# Fitting a nanobody to a monooxygenase reductase

A surface that mixes charged and hydrophobic side chains poses a double problem: a binder must cover the nonpolar parts while compensating any charges it takes out of water. The site considered here held lysines and arginines alongside acidic, aliphatic and aromatic residues. It belonged to the reductase component of 3-hydroxy-9,10-secoandrosta-1,3,5(10)-triene-9,17-dione monooxygenase from Chloroflexota, and the binder was a nanobody of 124 residues.

Target sequence: MDNALKKTVLRLFTYGLYAATTKQGDDVGVMTVNWLTQCSFDPPLLALAVEADSHSRQVIEASGTFALNLYESGQRELAGSLGRTFRKHPEKITEVAWQPGPATGSPLLENALGWVECKVTSSLPTGDHILFVAEVVEAGLNREGVPLTLKETGFKYAG

Starting nanobody: QVQLVETGGGLVQPGGSLRLSCAASGFTFKYALMGWARQVPGKGLEWVSYINVMGDTEYQSSVKGRFTISRDNAKSTVYLQMNSLKPEDTAVYYCARGGISAFEPRDLDAYDDWGQGTQVTVSS

Here is the predicted structure of the unmutated complex.
Amino acid sequence: MDNALKKTVLRLFTYGLYAATTKQGDDVGVMTVNWLTQCSFDPPLLALAVEADSHSRQVIEASGTFALNLYESGQRELAGSLGRTFRKHPEKITEVAWQPGPATGSPLLENALGWVECKVTSSLPTGDHILFVAEVVEAGLNREGVPLTLKETGFKYAG
Amino acid sequence: QVQLVETGGGLVQPGGSLRLSCAASGFTFKYALMGWARQVPGKGLEWVSYINVMGDTEYQSSVKGRFTISRDNAKSTVYLQMNSLKPEDTAVYYCARGGISAFEPRDLDAYDDWGQGTQVTVSS
């Protein structure tokens, strides 16, 4: 397989861009993610791949819950900031306004277009990521707008 | 615990070449973003180049075409081949490690761990 072609083709897929948030007691995780798909209507399931070596992965496993917060077009700087590693930037969640979600307690970002709260139903190691399958248990919309995409940002988290 | 050890620095005349090496340990090297940054005298730390887990590379505009980053995952080592060196390339060069794929690897905030640096001096 030609690796240059593989990277080119995998980057042709359309990717959204989201803040995954999670909370277990006082331990809070936030990270920018893009490897997300709906995988069932009934029950309403999402599949989210999270970097295996991340703080947010640990908190999601402990809590069994997370939220996905949709970035709006123009929020590239915020997506980059929340994509920094927790080890160097544990304070990053304090840089954004949020409220605890009514169903899971997961942080819901006030500056996101909207959000879903999710309860994990299963997980699968997928090499350098963990795939979480999770049921949508609550949803909200903060405002109308155009969702941020990976392509708009020029970030290259694919290939 | 993460360790990054740079070697290969030294004194070289303008137009010369140096090859920097960074030996890494304490993490799964093949899953890490690796980069180089430099501290130029009288200036702040600036990003120079990265190589991600997919083999993508990018370079600061002032070094593109002269510097080449590469990695050897079997040896847990990242390299910076520096050709056509100029006096303005004089700096302490640091190896850096980031997460599996930082969203903006040209930003120094993408990197979690840093080496102690190796001095490169380009002088006639």

All structures and effects on binding were computed rather than measured. Residues were numbered sequentially along each chain, not by an antibody scheme. Each mutant was built on, and compared with, the best nanobody so far, called the reference.

## CDR2 and CDR3 at the charged surfaces

The binder was first altered by G to A at position 55, in CDR2, and its predicted grip stayed about the same. Glycine only grazed target K7, as did alanine, so the added methyl group seemed to find little to do. The starting design remained the reference.

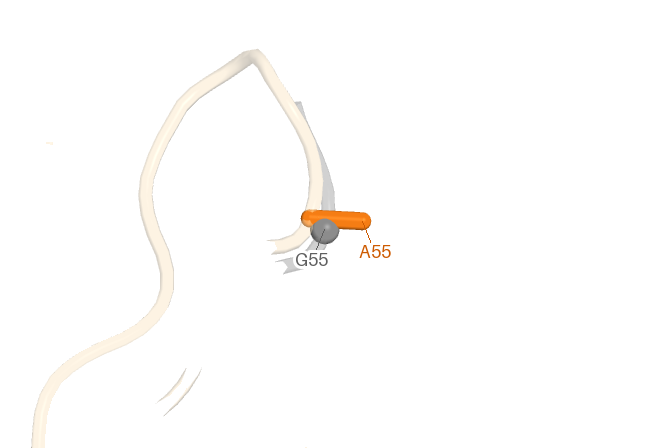
G to A at position 55, with no target residue near enough to draw; close-ups show the old side chain in gray, the new in orange and target residues in blue. Each close-up shows one of several predicted models, with close polar atoms joined by dashes; the description keeps to bonds found in a majority of the models.

By the calculations, E to Y at position 58 together with I to H at position 100 appeared to compromise binding severely. In CDR2, E58 had formed a salt bridge with target K156. In CDR3, I100 had lain against target E51, D128 and H129, with a backbone hydrogen bond to E51. The mutant could not be placed reliably, and the lost charge, the more polar histidine or both might have been responsible.

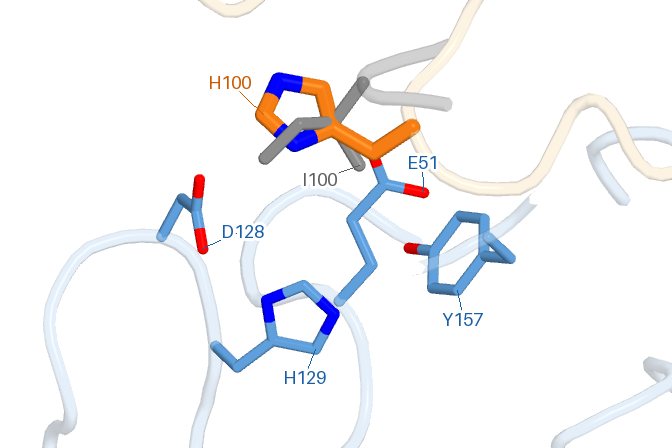
I to H at position 100, with target E51, D128, H129 and Y157.

In silico, E to Q at position 58 with D to N at position 112 lowered the expected affinity. Binder E58 had paired with target K156, while D112 in CDR3 had made a salt bridge to target R87 and a hydrogen bond to T85. No dependable pose emerged. Because amides keep roughly the shape of their acids, the loss suggested that charge mattered at one position or both.

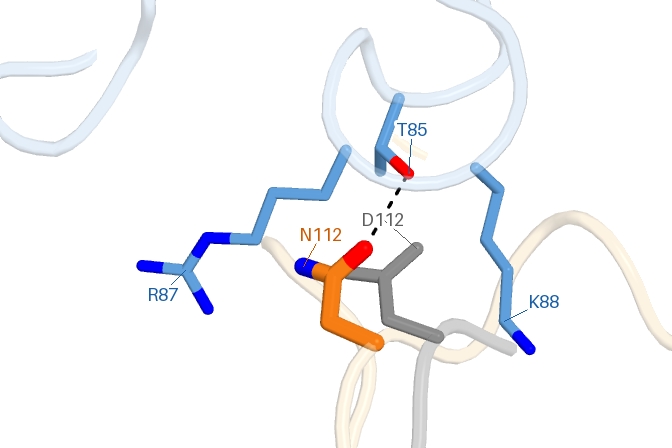
D to N at position 112, with target T85, R87 and K88.

The binder was next altered by R to P at position 106, in CDR3, and its predicted grip loosened. The arginine had sat near target R76, so removing it might have relieved repulsion. The contacts did not explain the loss, and the mutant's placement was uncertain; proline may have imposed an unsuitable backbone geometry.

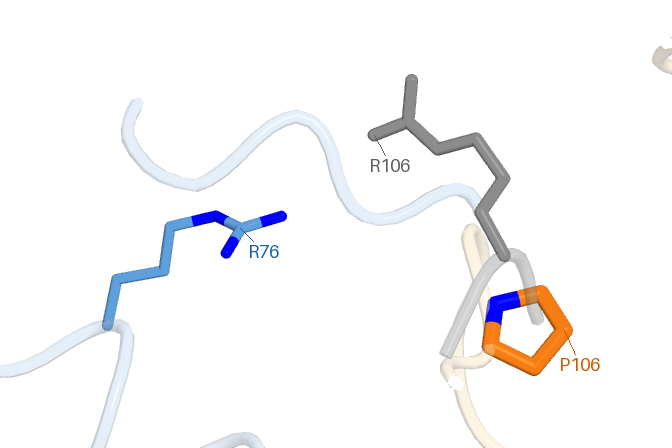
R to P at position 106, laid onto the earlier design's pose, with target R76.

As modelled, G to P at position 99, also in CDR3, appeared to boost binding. Glycine had only brushed target E51, whereas proline rested against target T85. Glycine permits many backbone conformations and proline few, so the ring may also have held the loop in a shape suited to binding. This mutant became the reference.

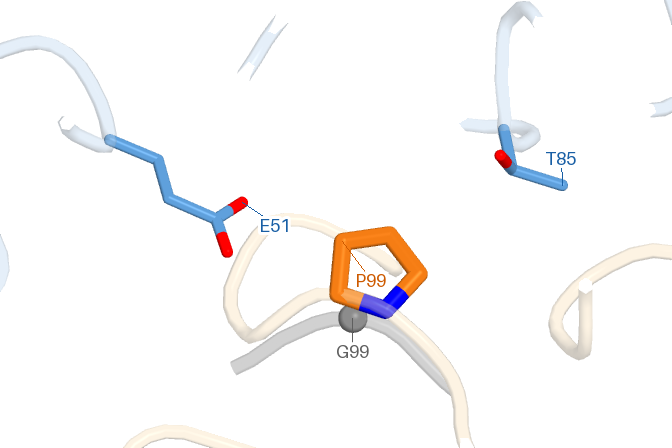
G to P at position 99, with target E51 and T85.

In silico, D to E at position 56 sharply lowered the expected affinity. This CDR2 aspartate had formed salt bridges with both K7 and R11 on a target helix, and the glutamate mutant had no trustworthy pose. Since the charge was unchanged, the extra methylene probably put the carboxylate out of register with its partners.

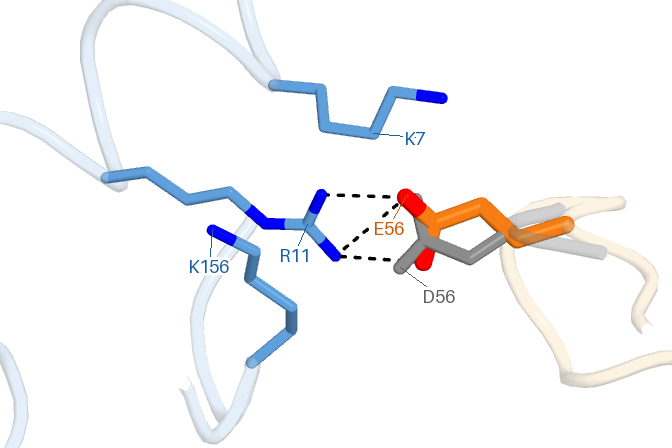
D to E at position 56, with target K7, R11 and K156.

## The later part of CDR3 and the target's chain ends

The binder was altered by K to S at position 30 and D to G at position 109, and its predicted grip tightened. Position 30, in CDR1, made no lasting contact with either side chain. Binder D109 had leaned on target R84 and H89 and hydrogen-bonded to H89; glycine instead made a backbone-to-backbone hydrogen bond with target T85. Elsewhere, binder M54 lost contact with target A158. Removing the side chain at 109 may have let the main chains approach, although neither substitution was tested alone. Both joined P99 in the reference.

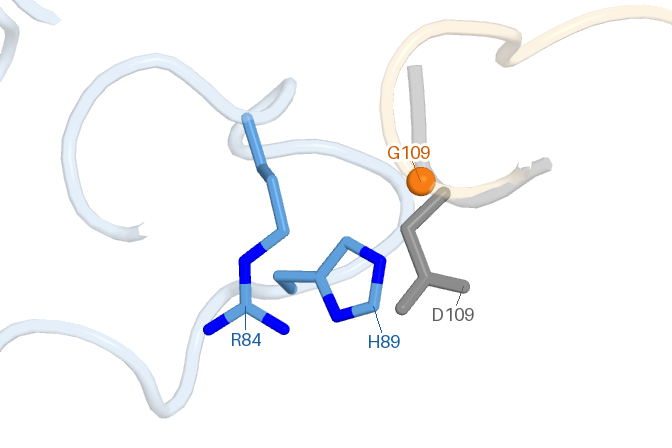
D to G at position 109, with target R84 and H89.

By the calculations, M to Y at position 54, in CDR2, appeared to compromise binding. M54 had touched the target's terminal G159 and made a backbone hydrogen bond to target K7. Tyrosine lay against both residues, and binder D56 gained packing with K7, but the hydrogen bond disappeared. The rigid ring may have displaced a backbone that flexible methionine left well positioned.

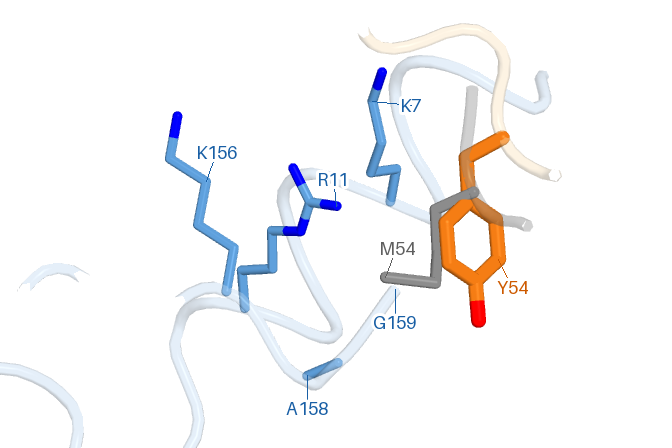
M to Y at position 54, with target K7, R11, K156, A158 and G159.

In silico, R to D at position 106 with D to Y at position 113 lowered the expected affinity. D106 removed the like-charge encounter with target R76 but found no steady partner, and Y113 replaced a salt bridge to target R87 with simple packing. New contacts from binder R97, E104 and D112, to target D53, G80 and R87 respectively, did not make up the difference. The lost bridge was a plausible cause, but so was the loss of R106, whose replacement by proline had also fared worse.

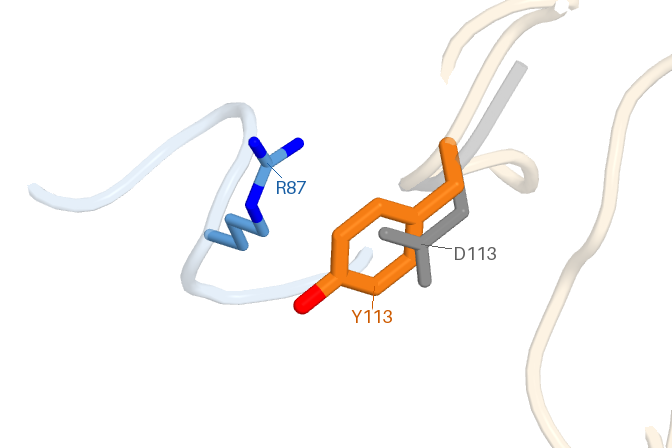
D to Y at position 113, with target R87.

The binder was altered by D to Q at position 56, and its predicted grip loosened greatly. Neutral glutamine could not reproduce the salt bridges to target K7 and R11, and no reliable arrangement was found. Glutamine and glutamate are both longer than aspartate, so the two mutants together suggested a need for a short acid, with charge alone being insufficient.

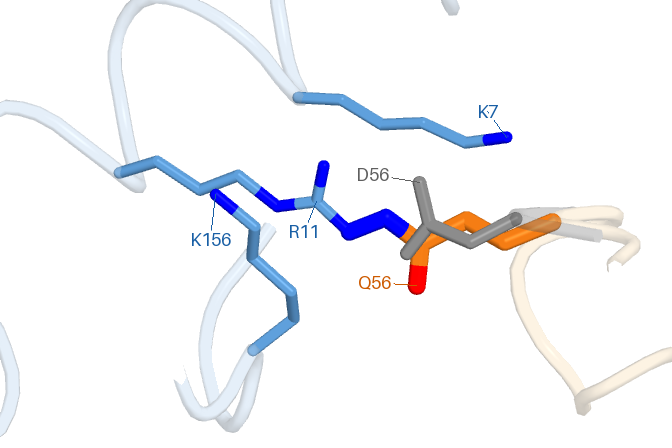
D to Q at position 56, with target K7, R11 and K156.

## Central CDR3 and the hydrophobic patch

As modelled, I to L at position 100 with F to N at position 103 appeared to compromise binding severely. Binder I100 had contacted target E51 and H129, while F103 had nestled among target L17, T32, V33, N34, L150, F155 and Y157. The mutant's position was unresolved. A small polar amide seemed a poor replacement for a ring in such largely nonpolar surroundings, though leucine's different branching might also have contributed.

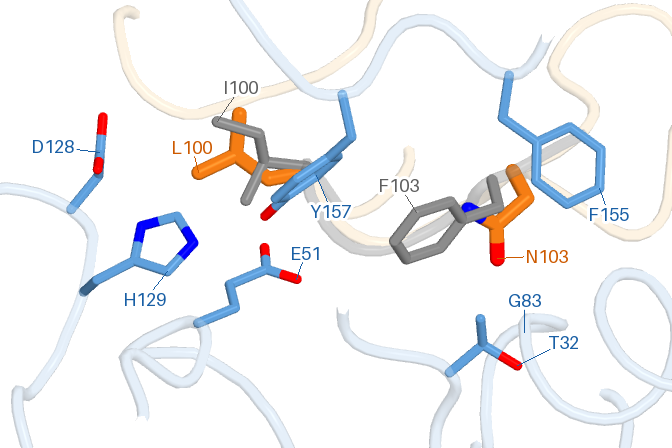
F to N at position 103 and I to L at position 100, with target residues including T32, E51, H129, F155 and Y157.

In silico, P to Y at position 99 lowered the expected affinity. Tyrosine kept the contact with target T85 and added one with target D53, so lost packing was no explanation. The result fitted the earlier inference that proline helped by restraining the backbone, which neither glycine nor tyrosine could do as well.

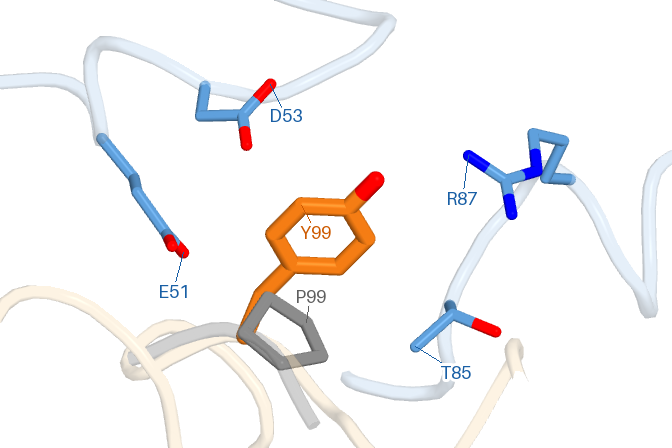
P to Y at position 99, with target E51, D53, T85 and R87.

The binder was altered by F to Q at position 103, and its predicted grip became far looser. Glutamine hydrogen-bonded to the backbone of target T32 and still touched T32 and F155, but gave up the rest of the patch. Binder E104 also lost its packing against target F155. This single substitution isolated the importance of F103 and suggested that a hydrogen bond could not repay the loss of buried nonpolar surface.

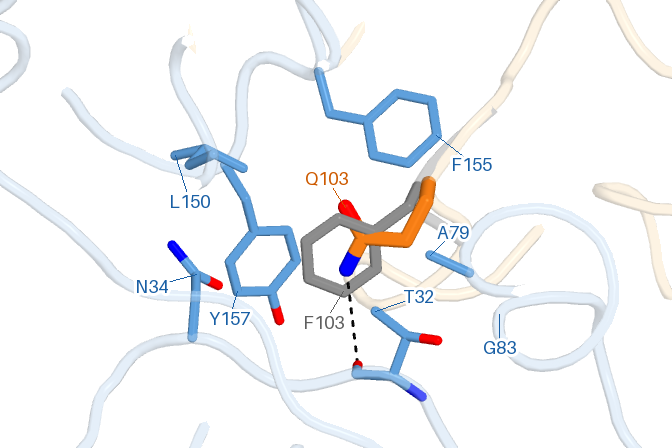
F to Q at position 103, with target residues including T32, N34, L150, F155 and Y157.

## Surrounding positions in the three loops

By the calculations, Y to R at position 31, in CDR1, appeared to boost binding. Tyrosine had rested on target G127 and D128, whereas arginine only skimmed them, so direct contacts did not account for the gain. Longer-range attraction to the acidic D128 was possible, although no salt bridge was seen. R31 was carried into the reference.

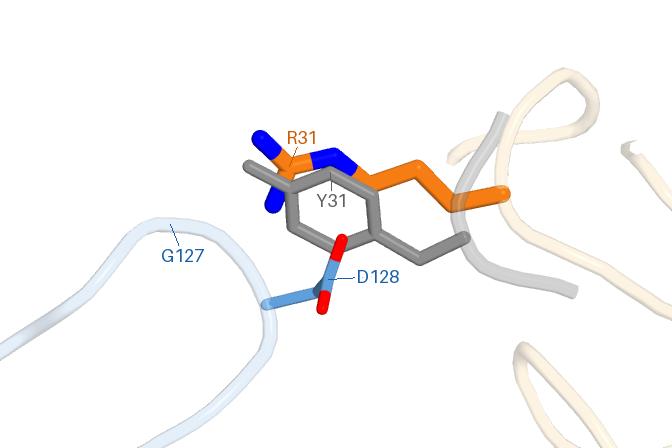
Y to R at position 31, with target G127 and D128.

In silico, M to Y at position 54, now made on this updated reference, lowered the expected affinity. Tyrosine contacted target K7 and G159, and this time hydrogen-bonded to the backbone of G159. The backbone hydrogen bond to K7 was again missing, which supported the inference that it was worth more than the ring's new contacts.

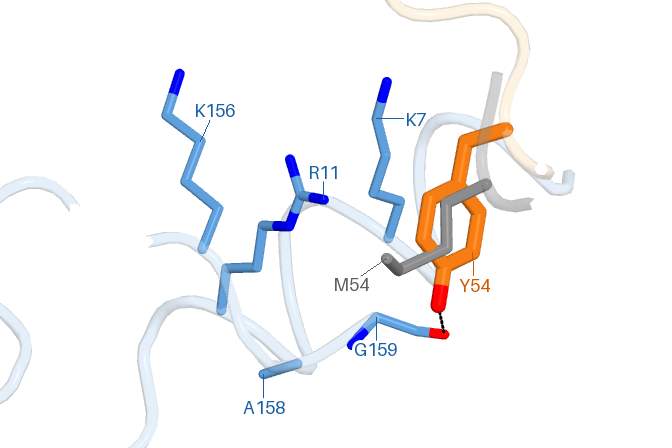
M to Y at position 54, with target K7, R11, K156, A158 and G159.

The binder was altered by A to F at position 102, in CDR3, and its predicted grip loosened greatly. Alanine had made only glancing contact with target Y157, and the mutant could not be positioned with confidence. With binder F103 already occupying the hydrophobic patch, a second ring probably lacked room.

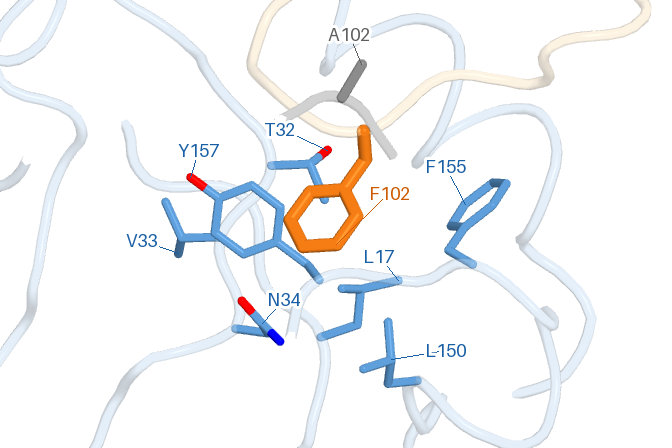
A to F at position 102, with target L17, T32, V33, N34, L150, F155 and Y157.

## The interface as a whole

The best design combined K to S at position 30, Y to R at position 31, G to P at position 99 and D to G at position 109. Its predicted binding was far better than that of the starting nanobody, and its interface was modelled with moderate confidence.

Final nanobody: QVQLVETGGGLVQPGGSLRLSCAASGFTFSRALMGWARQVPGKGLEWVSYINVMGDTEYQSSVKGRFTISRDNAKSTVYLQMNSLKPEDTAVYYCARGPISAFEPRDLGAYDDWGQGTQVTVSS

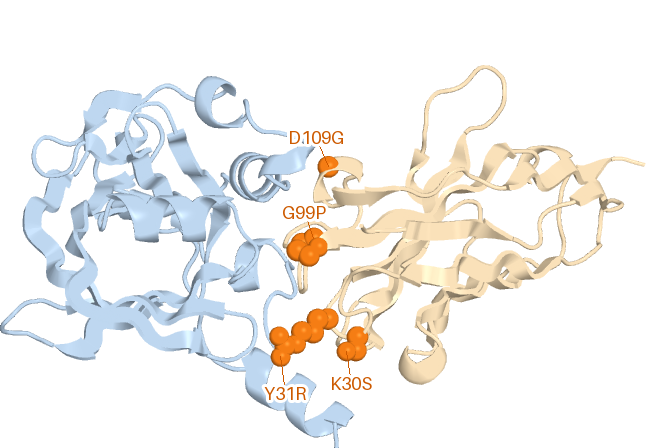
The whole final complex, with the target in pale blue, the binder in pale orange and side chains that differ from the start as orange spheres.

The predictions favored two anchors on the binder: an aromatic F103 in the hydrophobic patch, and a short acidic D56 paired with target K7 and R11. Other binder acids met the target's arginines, E104 bridging to R76 and D113 to R87, while D112 hydrogen-bonded to target T85. Flexible M54 and branched I100 combined packing with backbone hydrogen bonds to target K7 and E51, respectively.

Around these contacts, the predictions favored proline at binder position 99, arginine at 31, a small side chain at 102, and glycine at 109 in company with serine at 30. They disfavored a polar amide at 103, a longer side chain at 56, aromatic bulk at 54, 99 or 102, and proline at 106. Paired substitutions that removed acids at 58, 112 or 113 also fared worse, so those charges were best retained.